The starting design is a 63-residue minibinder with two helices, modelled against a DUF5655 domain-containing protein from an unclassified Acutalibacter.

Target sequence: MDSSNAIDENILLFFNKRPGALPIYERLLKMLTEQAGPFEVQVKATQISFFRRRMFACVSFNRVRPGIKGDFLTVTFGLGQRLSSPRLTATEPYSGRWTHHAVITGPGGIDGELLDWLVQAVEFAEGKR

Starting design: DKERLLDLLEFERGQLQADLMYIVRKRRIKENGGAEPDEEEVYREAKEIFREVLEDVFDYLLQ

Here is the predicted structure of the unmutated complex.
């Protein structure tokens, strides 16, 4: 139910209206688990939230830019600094806390760059005390 | 758990700011005949709207 190693019924229901996005999520889950180890997932109405001790990322269908066509998944992750990339919309919800939002339109978007950013987010969240 | 709730609220705040950026960006594209706007101007305007409309809600939730 809450493990990054499994796709359970609640996750399938989250993708029910957008089944073409599920392969993006499956690759994300597999690759991130391989690089950062297992993490807890919690399925909510509008997002799937990723936790180690603290929340480090989530996925959603939030449209952060106009003109998205076809299947997509938006990956959101938190860092203590702003990253500059055309792939990212960055906001500073609190001073020194930055959330970054990346629209991923196919499994190929789960690449080394995105995974490196997510590993940084895991490490950043683990350093919160 | 209070720490995870604070994390969730931080992410929700950031997502709402991004939603405001989407709205602002879409409006500016329309005003400029389809041209992409300057991201820093979009962000600054979104932050002003967030402060004016949403900030008090988050302050209340964190009390």
């Amino acid at each position: 139910m809450d493990s990054s190693n499994a796709i359970d019924e609640n996750i399938l229901l989250f993708f029910n209206k957008r089944p073409g996005a599920l392969p993006i999520y499956e690759r994300l889950l597999k690759m991130l688990t391989e690089q950062a180890g297992p993490f807890e997932v919690q399925v909510k109405a509008t997002q799937i939230s990723f936790f180690r001790r603290r929340m480090f990322a989530c996925v959603s269908f939030n449209r952060v830019r106009p003109g998205i066509k076809g299947d997509f998944l938006t990956v959101t992750f938190g860092l203590g600094q702003r990253l500059s990339s055309p792939r990212l919309t960055a906001t500073e919800p609190y001073s020194g806390r930055w959330t970054h939002h990346a629209v991923i339109t196919g499994p190929g978007g789960i690449d080394g760059e995105l995974l490196d950013w997510l590993v940084q987010a895991v490490e950043f969240a683990e350093g919160k005390r | 758990d209070k720490e995870r709730l604070l994390d969730l609220l931080e992410f929700e705040r950031g997502q709402l700011q991004a939603d405001l950026m989407y709205i602002v960006r879409k409006r500016r594209i329309k005003e400029n005949g389809g041209a992409e706007p300057d991201e820093e101007e979009v962000y600054r305007e979104a932050k002003e709207i967030f402060r004016e409309v949403l900030e008090d809600v988050f302050d209340y939730l964190l009390q």

Helix 1 lies across the target's strands and adjoining loops. Its early residues E3, R4, D7 and E10 form salt bridges, F11 rests against target M55, F56, A57, T76 and F77, and Y22 meets the target's V64 to P66 loop. Helix 2 contributes through binder E40, Y43 and L62. All structures and binding outcomes here are computed, and none has been measured.

The first mutant changes R to M at position 4 and E to D at position 12, both in helix 1, and is predicted to bind far more weakly. Binder R4 had paired with target E40 and hydrogen-bonded to the R52 and R53 backbone, while binder E12 bonded to Q47. Methionine is uncharged and aspartate is shorter, but with no reliable pose, the cause stays open.

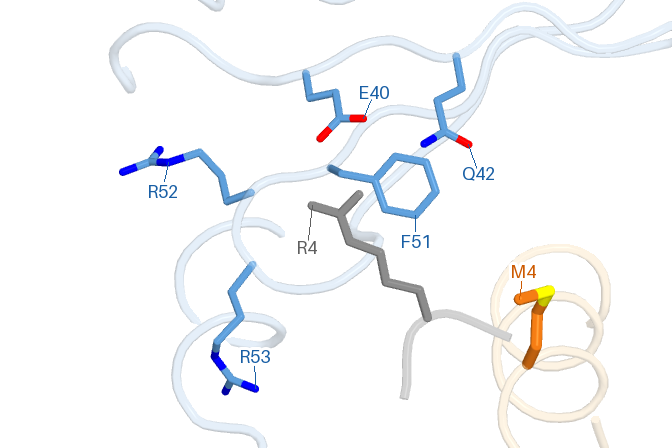
R to M at position 4, overlaid on the earlier pose near target E40, F51, R52 and R53, with the old side chain gray, the new one orange and target residues blue. In every panel, a dashed line is a polar contact in that particular model; only those that persist from model to model count as bonds in the text.

With F to L at position 11 and R to K at position 25, predicted binding is much weaker. Of the target patch that phenylalanine covered, leucine touches only M55, suggesting that it underfills the site. Binder K25 lies against P66 and lacks arginine's hydrogen bond to the V64 backbone.

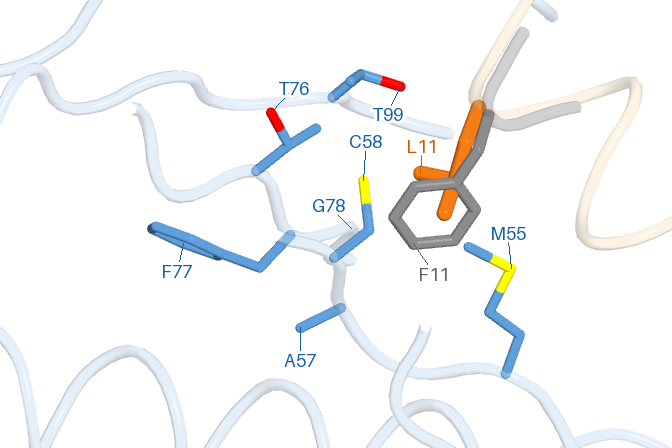
F to L at position 11, with target M55, A57, T76 and F77.

Combining E to Y at position 3, F to Q at position 11, Q to K at position 15 and E to M at position 40 gives a far poorer predicted binder. No dependable pose emerges. The mutations remove the acids that paired with target R53 and R82, alter the contact with H101, and put a polar amide in a largely nonpolar site. Any of these could contribute.

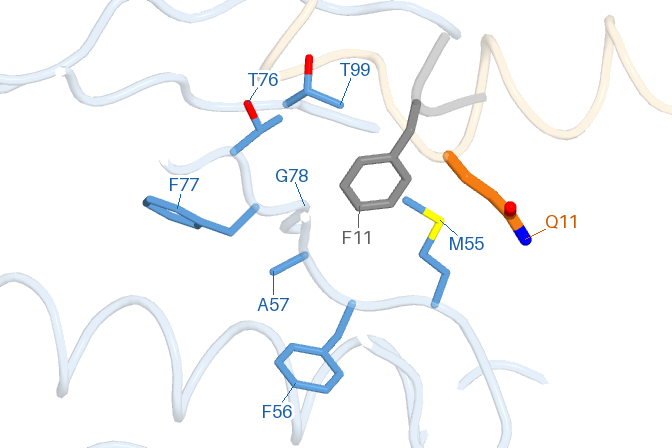
F to Q at position 11, overlaid on the earlier pose near target M55, F56, A57 and F77.

L to F at position 8 with I to V at position 29 leaves predicted binding about the same. The ring keeps leucine's contacts with target K44 and M55 and adds Q47, so there appears to be room here. Valine gives up only a glancing touch on P66. The starting design remains the running best.

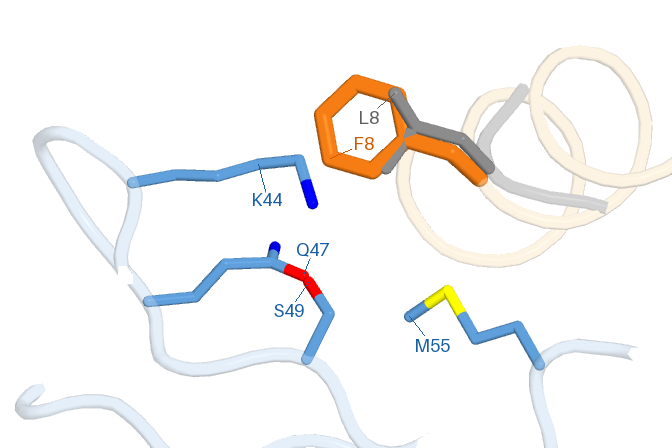
L to F at position 8, with target K44, Q47, S49 and M55.

A mutant with L to I at position 8, D to T at position 19, K to Q at position 26 and E to Y at position 40 is far inferior by the score. The original residues met target K44 and M55, N62, P66 (faintly) and R82, respectively. Isoleucine and threonine branch near the backbone and may suit the helix less well, but the pose is too uncertain to tell.

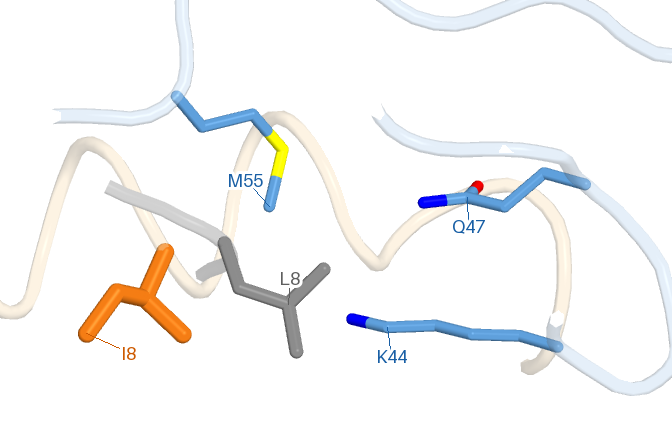
L to I at position 8, with target K44, Q47 and M55.

Changing D to W at position 7, D to H at position 19, M to Q at position 21 and Y to I at position 22 is predicted to destabilize the complex greatly. No convincing pose is found. Tryptophan cannot replace binder D7's salt bridges to target R54 and K128, and the other mutations alter the residues facing N62, T89 and the V64 to P66 loop.

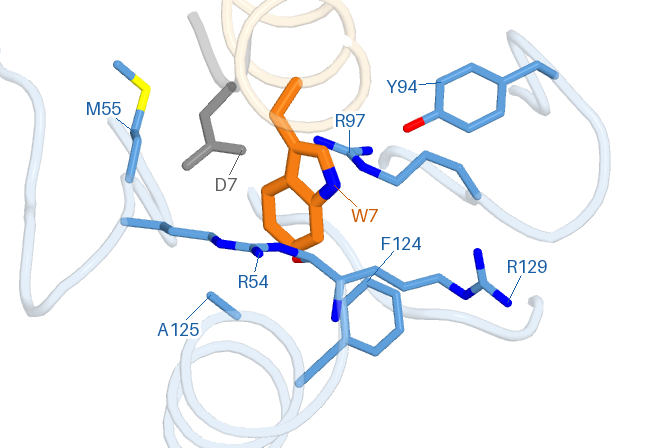
D to W at position 7, with target R54, M55, Y94 and R97.

E to H at position 12, paired with L to F at position 62 in helix 2, is predicted to bind much more weakly. Binder E12 had bonded to target Q47, and binder L62 had rested on Y94. Both replacements bring in rings, but without a settled pose their effects are unexplained.

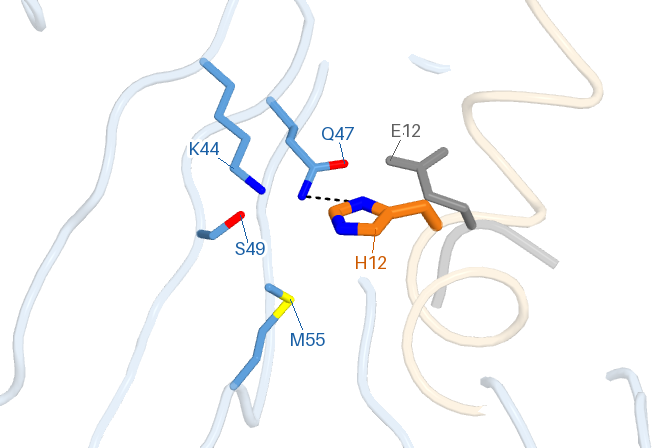
E to H at position 12, with target K44, Q47, S49 and M55.

Predicted binding is far weaker with E to Q at position 3 and A to Q at position 18. The first removes the charge that paired with target R53, and the second enlarges a small side chain lying against H101. Lost attraction and crowding are both plausible, though there is no trustworthy pose to inspect.

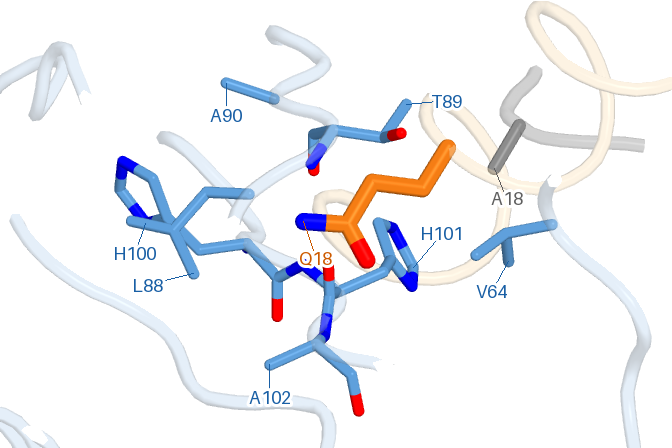
A to Q at position 18, overlaid on the earlier pose near target V64, T89 and H101.

D to N at position 19 together with R to M at position 25 is predicted to bind more tightly. Binder N19 keeps the hydrogen bond to target N62 and adds one to the R63 backbone, plausibly because an amide can donate as well as accept. M25 trades arginine's bond to the V64 backbone for nonpolar contact with P66. Binder Q15 and A18 also gain contacts with this loop. The two mutations share the credit and are carried forward as the running best.

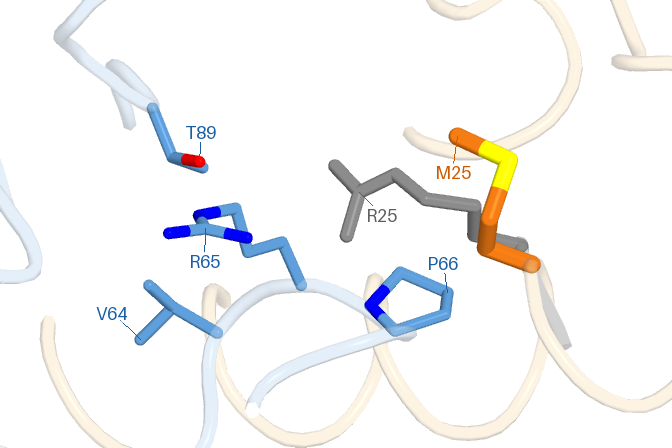
R to M at position 25, with target V64, R65 and P66.

Against that design, Q to I at position 17 with K to M at position 26 is a poorer predicted binder. Isoleucine sits on target T91 as glutamine did, and methionine makes fuller contact with P66. However, binder N19 and the Q15 backbone lose their hydrogen bonds to target N62, which may outweigh the added packing.

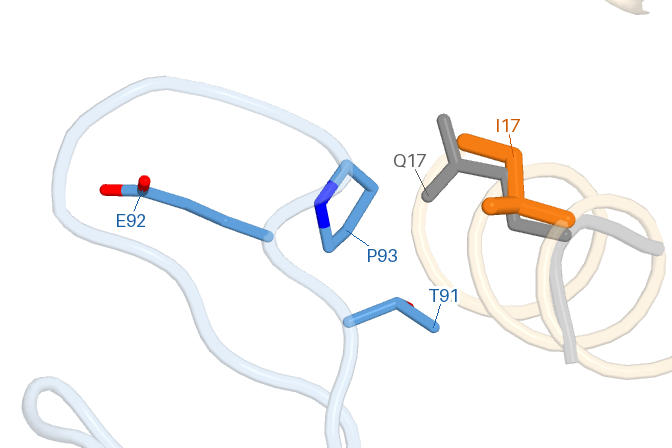
Q to I at position 17, with target T91, E92 and P93.

L to E at position 8 with Q to I at position 17 makes little difference to predicted binding. Glutamate keeps leucine's packing on target F51 and M55 and adds a salt bridge to K44, while isoleucine stays on T91. Binder Q15 gains hydrogen bonds to Q47 and S60, but E12 and G14 lose theirs, so the changes may cancel. Neither mutation is kept at this point.

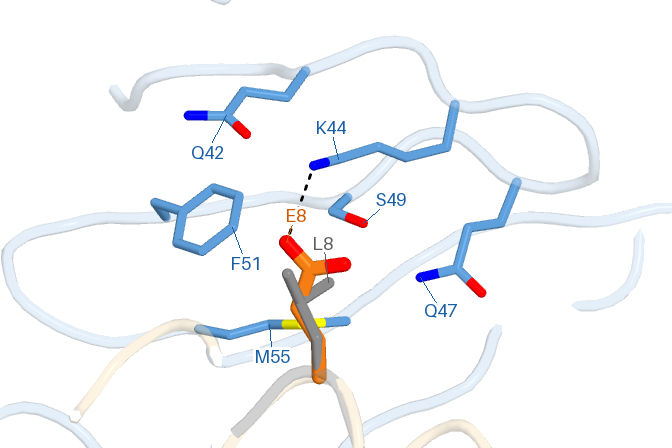
L to E at position 8, with target K44, S49, F51 and M55.

The mutant carrying E to R at position 3, F to Y at position 11, Y to F at position 22 and E to K at position 40 is much inferior by the score. Binder R3 puts positive charge beside target R53 and R54, where glutamate had a salt bridge, a likely penalty. Y11 adds hydrogen bonds to the target backbone, yet these do not rescue the mutant. F22 keeps its loop contacts, and K40 loses a marginal touch on R82.

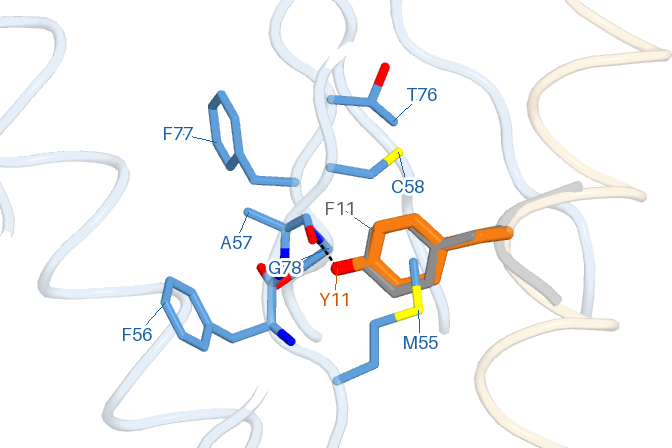
F to Y at position 11, with target M55, F56, A57, F77 and G78.

F to W at position 11 and Q to R at position 15 are together predicted to destabilize the complex strongly. Tryptophan keeps much of the patch but loses target A57, and R15 only grazes N62 and H101, without the former backbone bond to N62. Binder R4 also loses target E40 and F51, suggesting that the bulkier residues shift the helix.

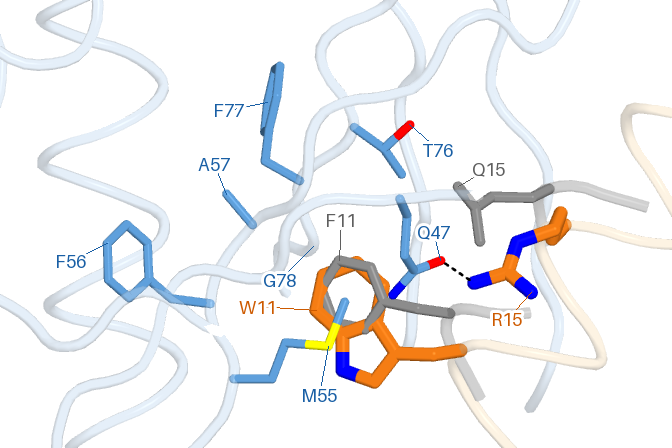
F to W at position 11 and Q to R at position 15, with target Q47, M55, A57 and F77.

With E to K at position 10 and N to T at position 19, the design is a far poorer predicted binder. Lysine loses the salt bridge to target R97 and sits near R54 and K128, which probably repel it. Threonine still bonds to N62 but no longer to the R63 backbone.

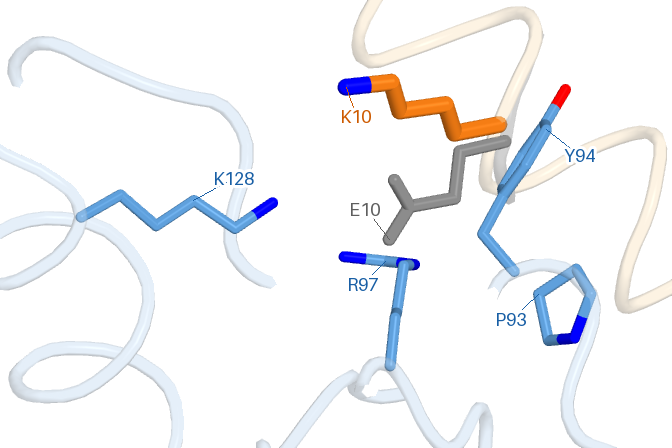
E to K at position 10, with target P93, Y94, R97 and K128.

L to Y at position 5, L to E at position 8, Q to I at position 17 and L to F at position 54 are together predicted to stabilize the complex. Binder E8 pairs with target K44 and now bonds to S49, I17 stays on T91, and Q15 bonds to Q47 and S60. The mutations at 8 and 17 were about neutral as a pair, so the gain appears to need Y5, F54 in helix 2, or both. Neither makes a lasting target contact, so they may act through the binder's own packing. All four enter the running best.

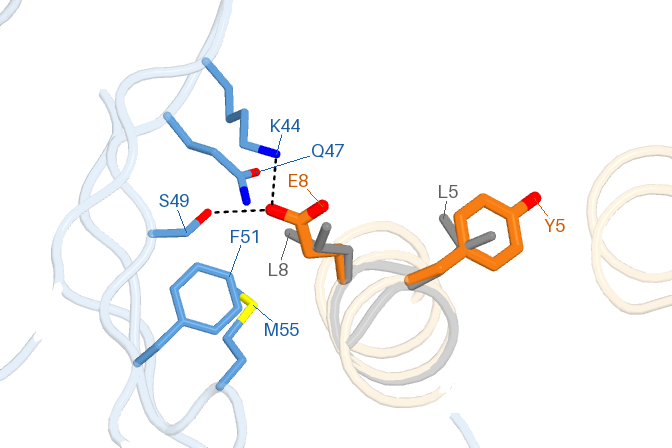
L to E at position 8 and L to Y at position 5, with target K44, S49, F51 and M55.

Predicted binding is much weaker with E to D at position 3, Q to E at position 15, A to E at position 18 and E to R at position 39. The shorter D3 loses the salt bridges to target R53 and R54, and E15 bonds to N62 in place of Q47 and S60. E18 gains a bond to T89 but may pay for placing charge against V64. R39, in helix 2, stays peripheral.

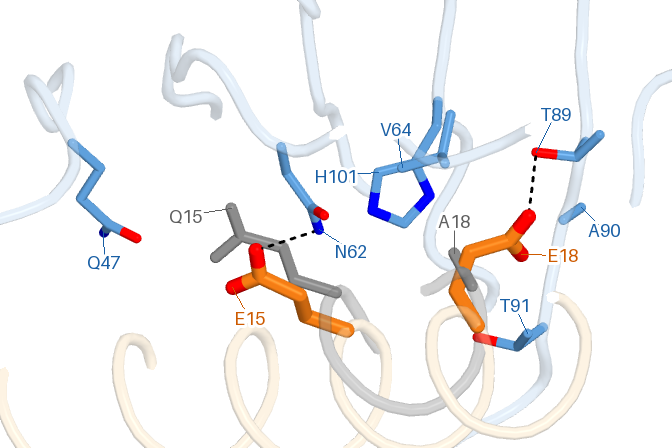
A to E at position 18 and Q to E at position 15, with target Q47, N62, V64, T89 and H101.

N to P at position 19 with M to K at position 25 is predicted to bind far more weakly. Proline loses the bond to the target's R63 backbone and only brushes the loop. Lacking a backbone NH, it probably also distorts helix 1. Lysine still meets P66, as methionine did, but brings charge to a nonpolar contact.

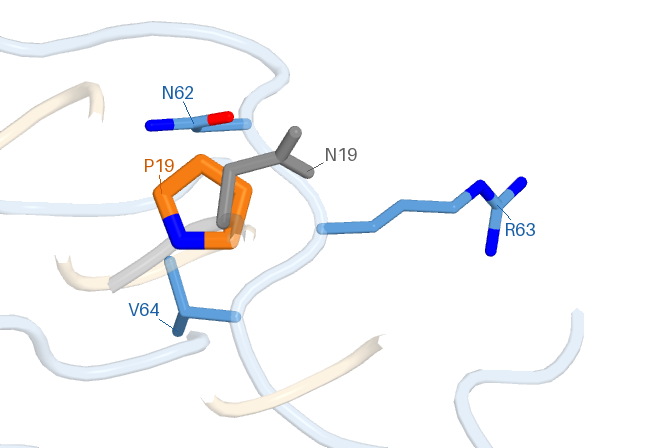
N to P at position 19, with target N62, R63 and V64.

R to E at position 4 with L to A at position 62 comes out about level with the running best by the score. Binder E4 gives up the salt bridge to target E40 and the bonds to the R52 and R53 backbone, but keeps F51 and bonds to Q42. Alanine loses Y94. The lost contacts therefore look dispensable in this background, though the mutant is not adopted.

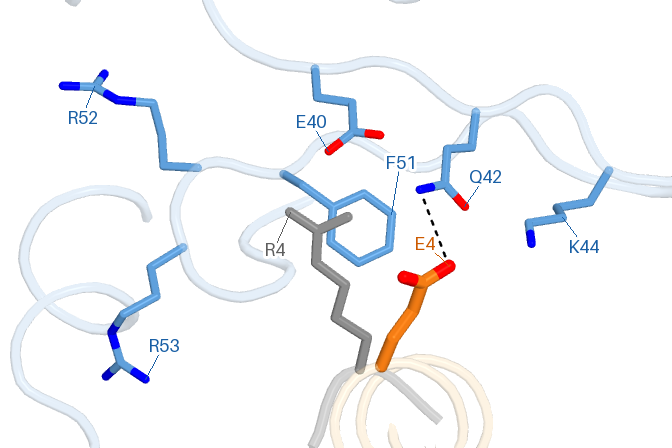
R to E at position 4, with target E40, Q42, F51, R52 and R53.

E to D at position 10 and N to S at position 19 give a poorer predicted binder. Aspartate forms a salt bridge with target R97 but loses packing on P93, and serine bonds to N62 instead of the R63 backbone. Both side chains are shorter, so reach may matter as well as polarity.

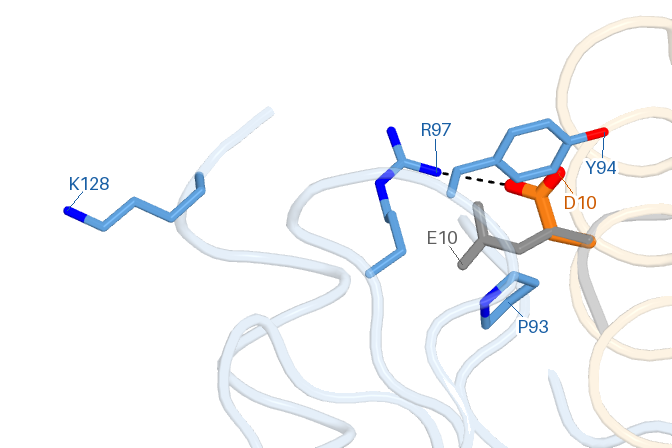
E to D at position 10, with target P93, Y94, R97 and K128.

The best design overall carries Y5, E8, I17, N19, M25 and F54. It is predicted to bind far more tightly than the starting design, and its modelled interface is confident.

Final design: DKERYLDELEFERGQLIANLMYIVMKRRIKENGGAEPDEEEVYREAKEIFREVFEDVFDYLLQ

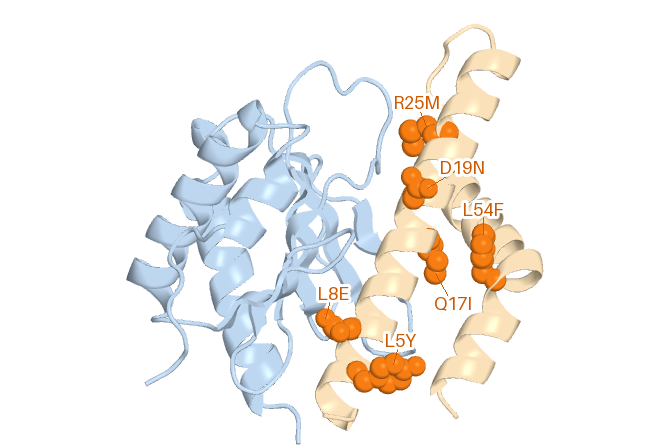
The final complex, with the target pale blue, the binder pale orange and side chains that differ from the start as orange spheres.

The predictions favor an intact helix 1 with phenylalanine at position 11, filling the target patch around M55, A57 and F77. They favor acids at binder positions 3, 7 and 10, facing the target's R53, R54 and R97, with the longer glutamate at 3 and 10. Further along, they favor Q15 for hydrogen bonds to target Q47 and S60, a small A18 against V64 and H101, N19 for the R63 backbone, and an aromatic at 22 with M25 against the loop around P66. Binder position 8 accepts a hydrophobic side chain or a glutamate that reaches K44, positions 4 and 62 show some freedom, and aromatics at 5 and 54 are worth keeping together.

The predictions disfavor positive charge at binder positions 3 and 10, replacing F11, enlarging A18, and proline or short hydroxyl side chains at 19. Both mutants altered at position 12 also lacked a reliable pose. Because every mutant combines mutations, these preferences for single positions remain inferences.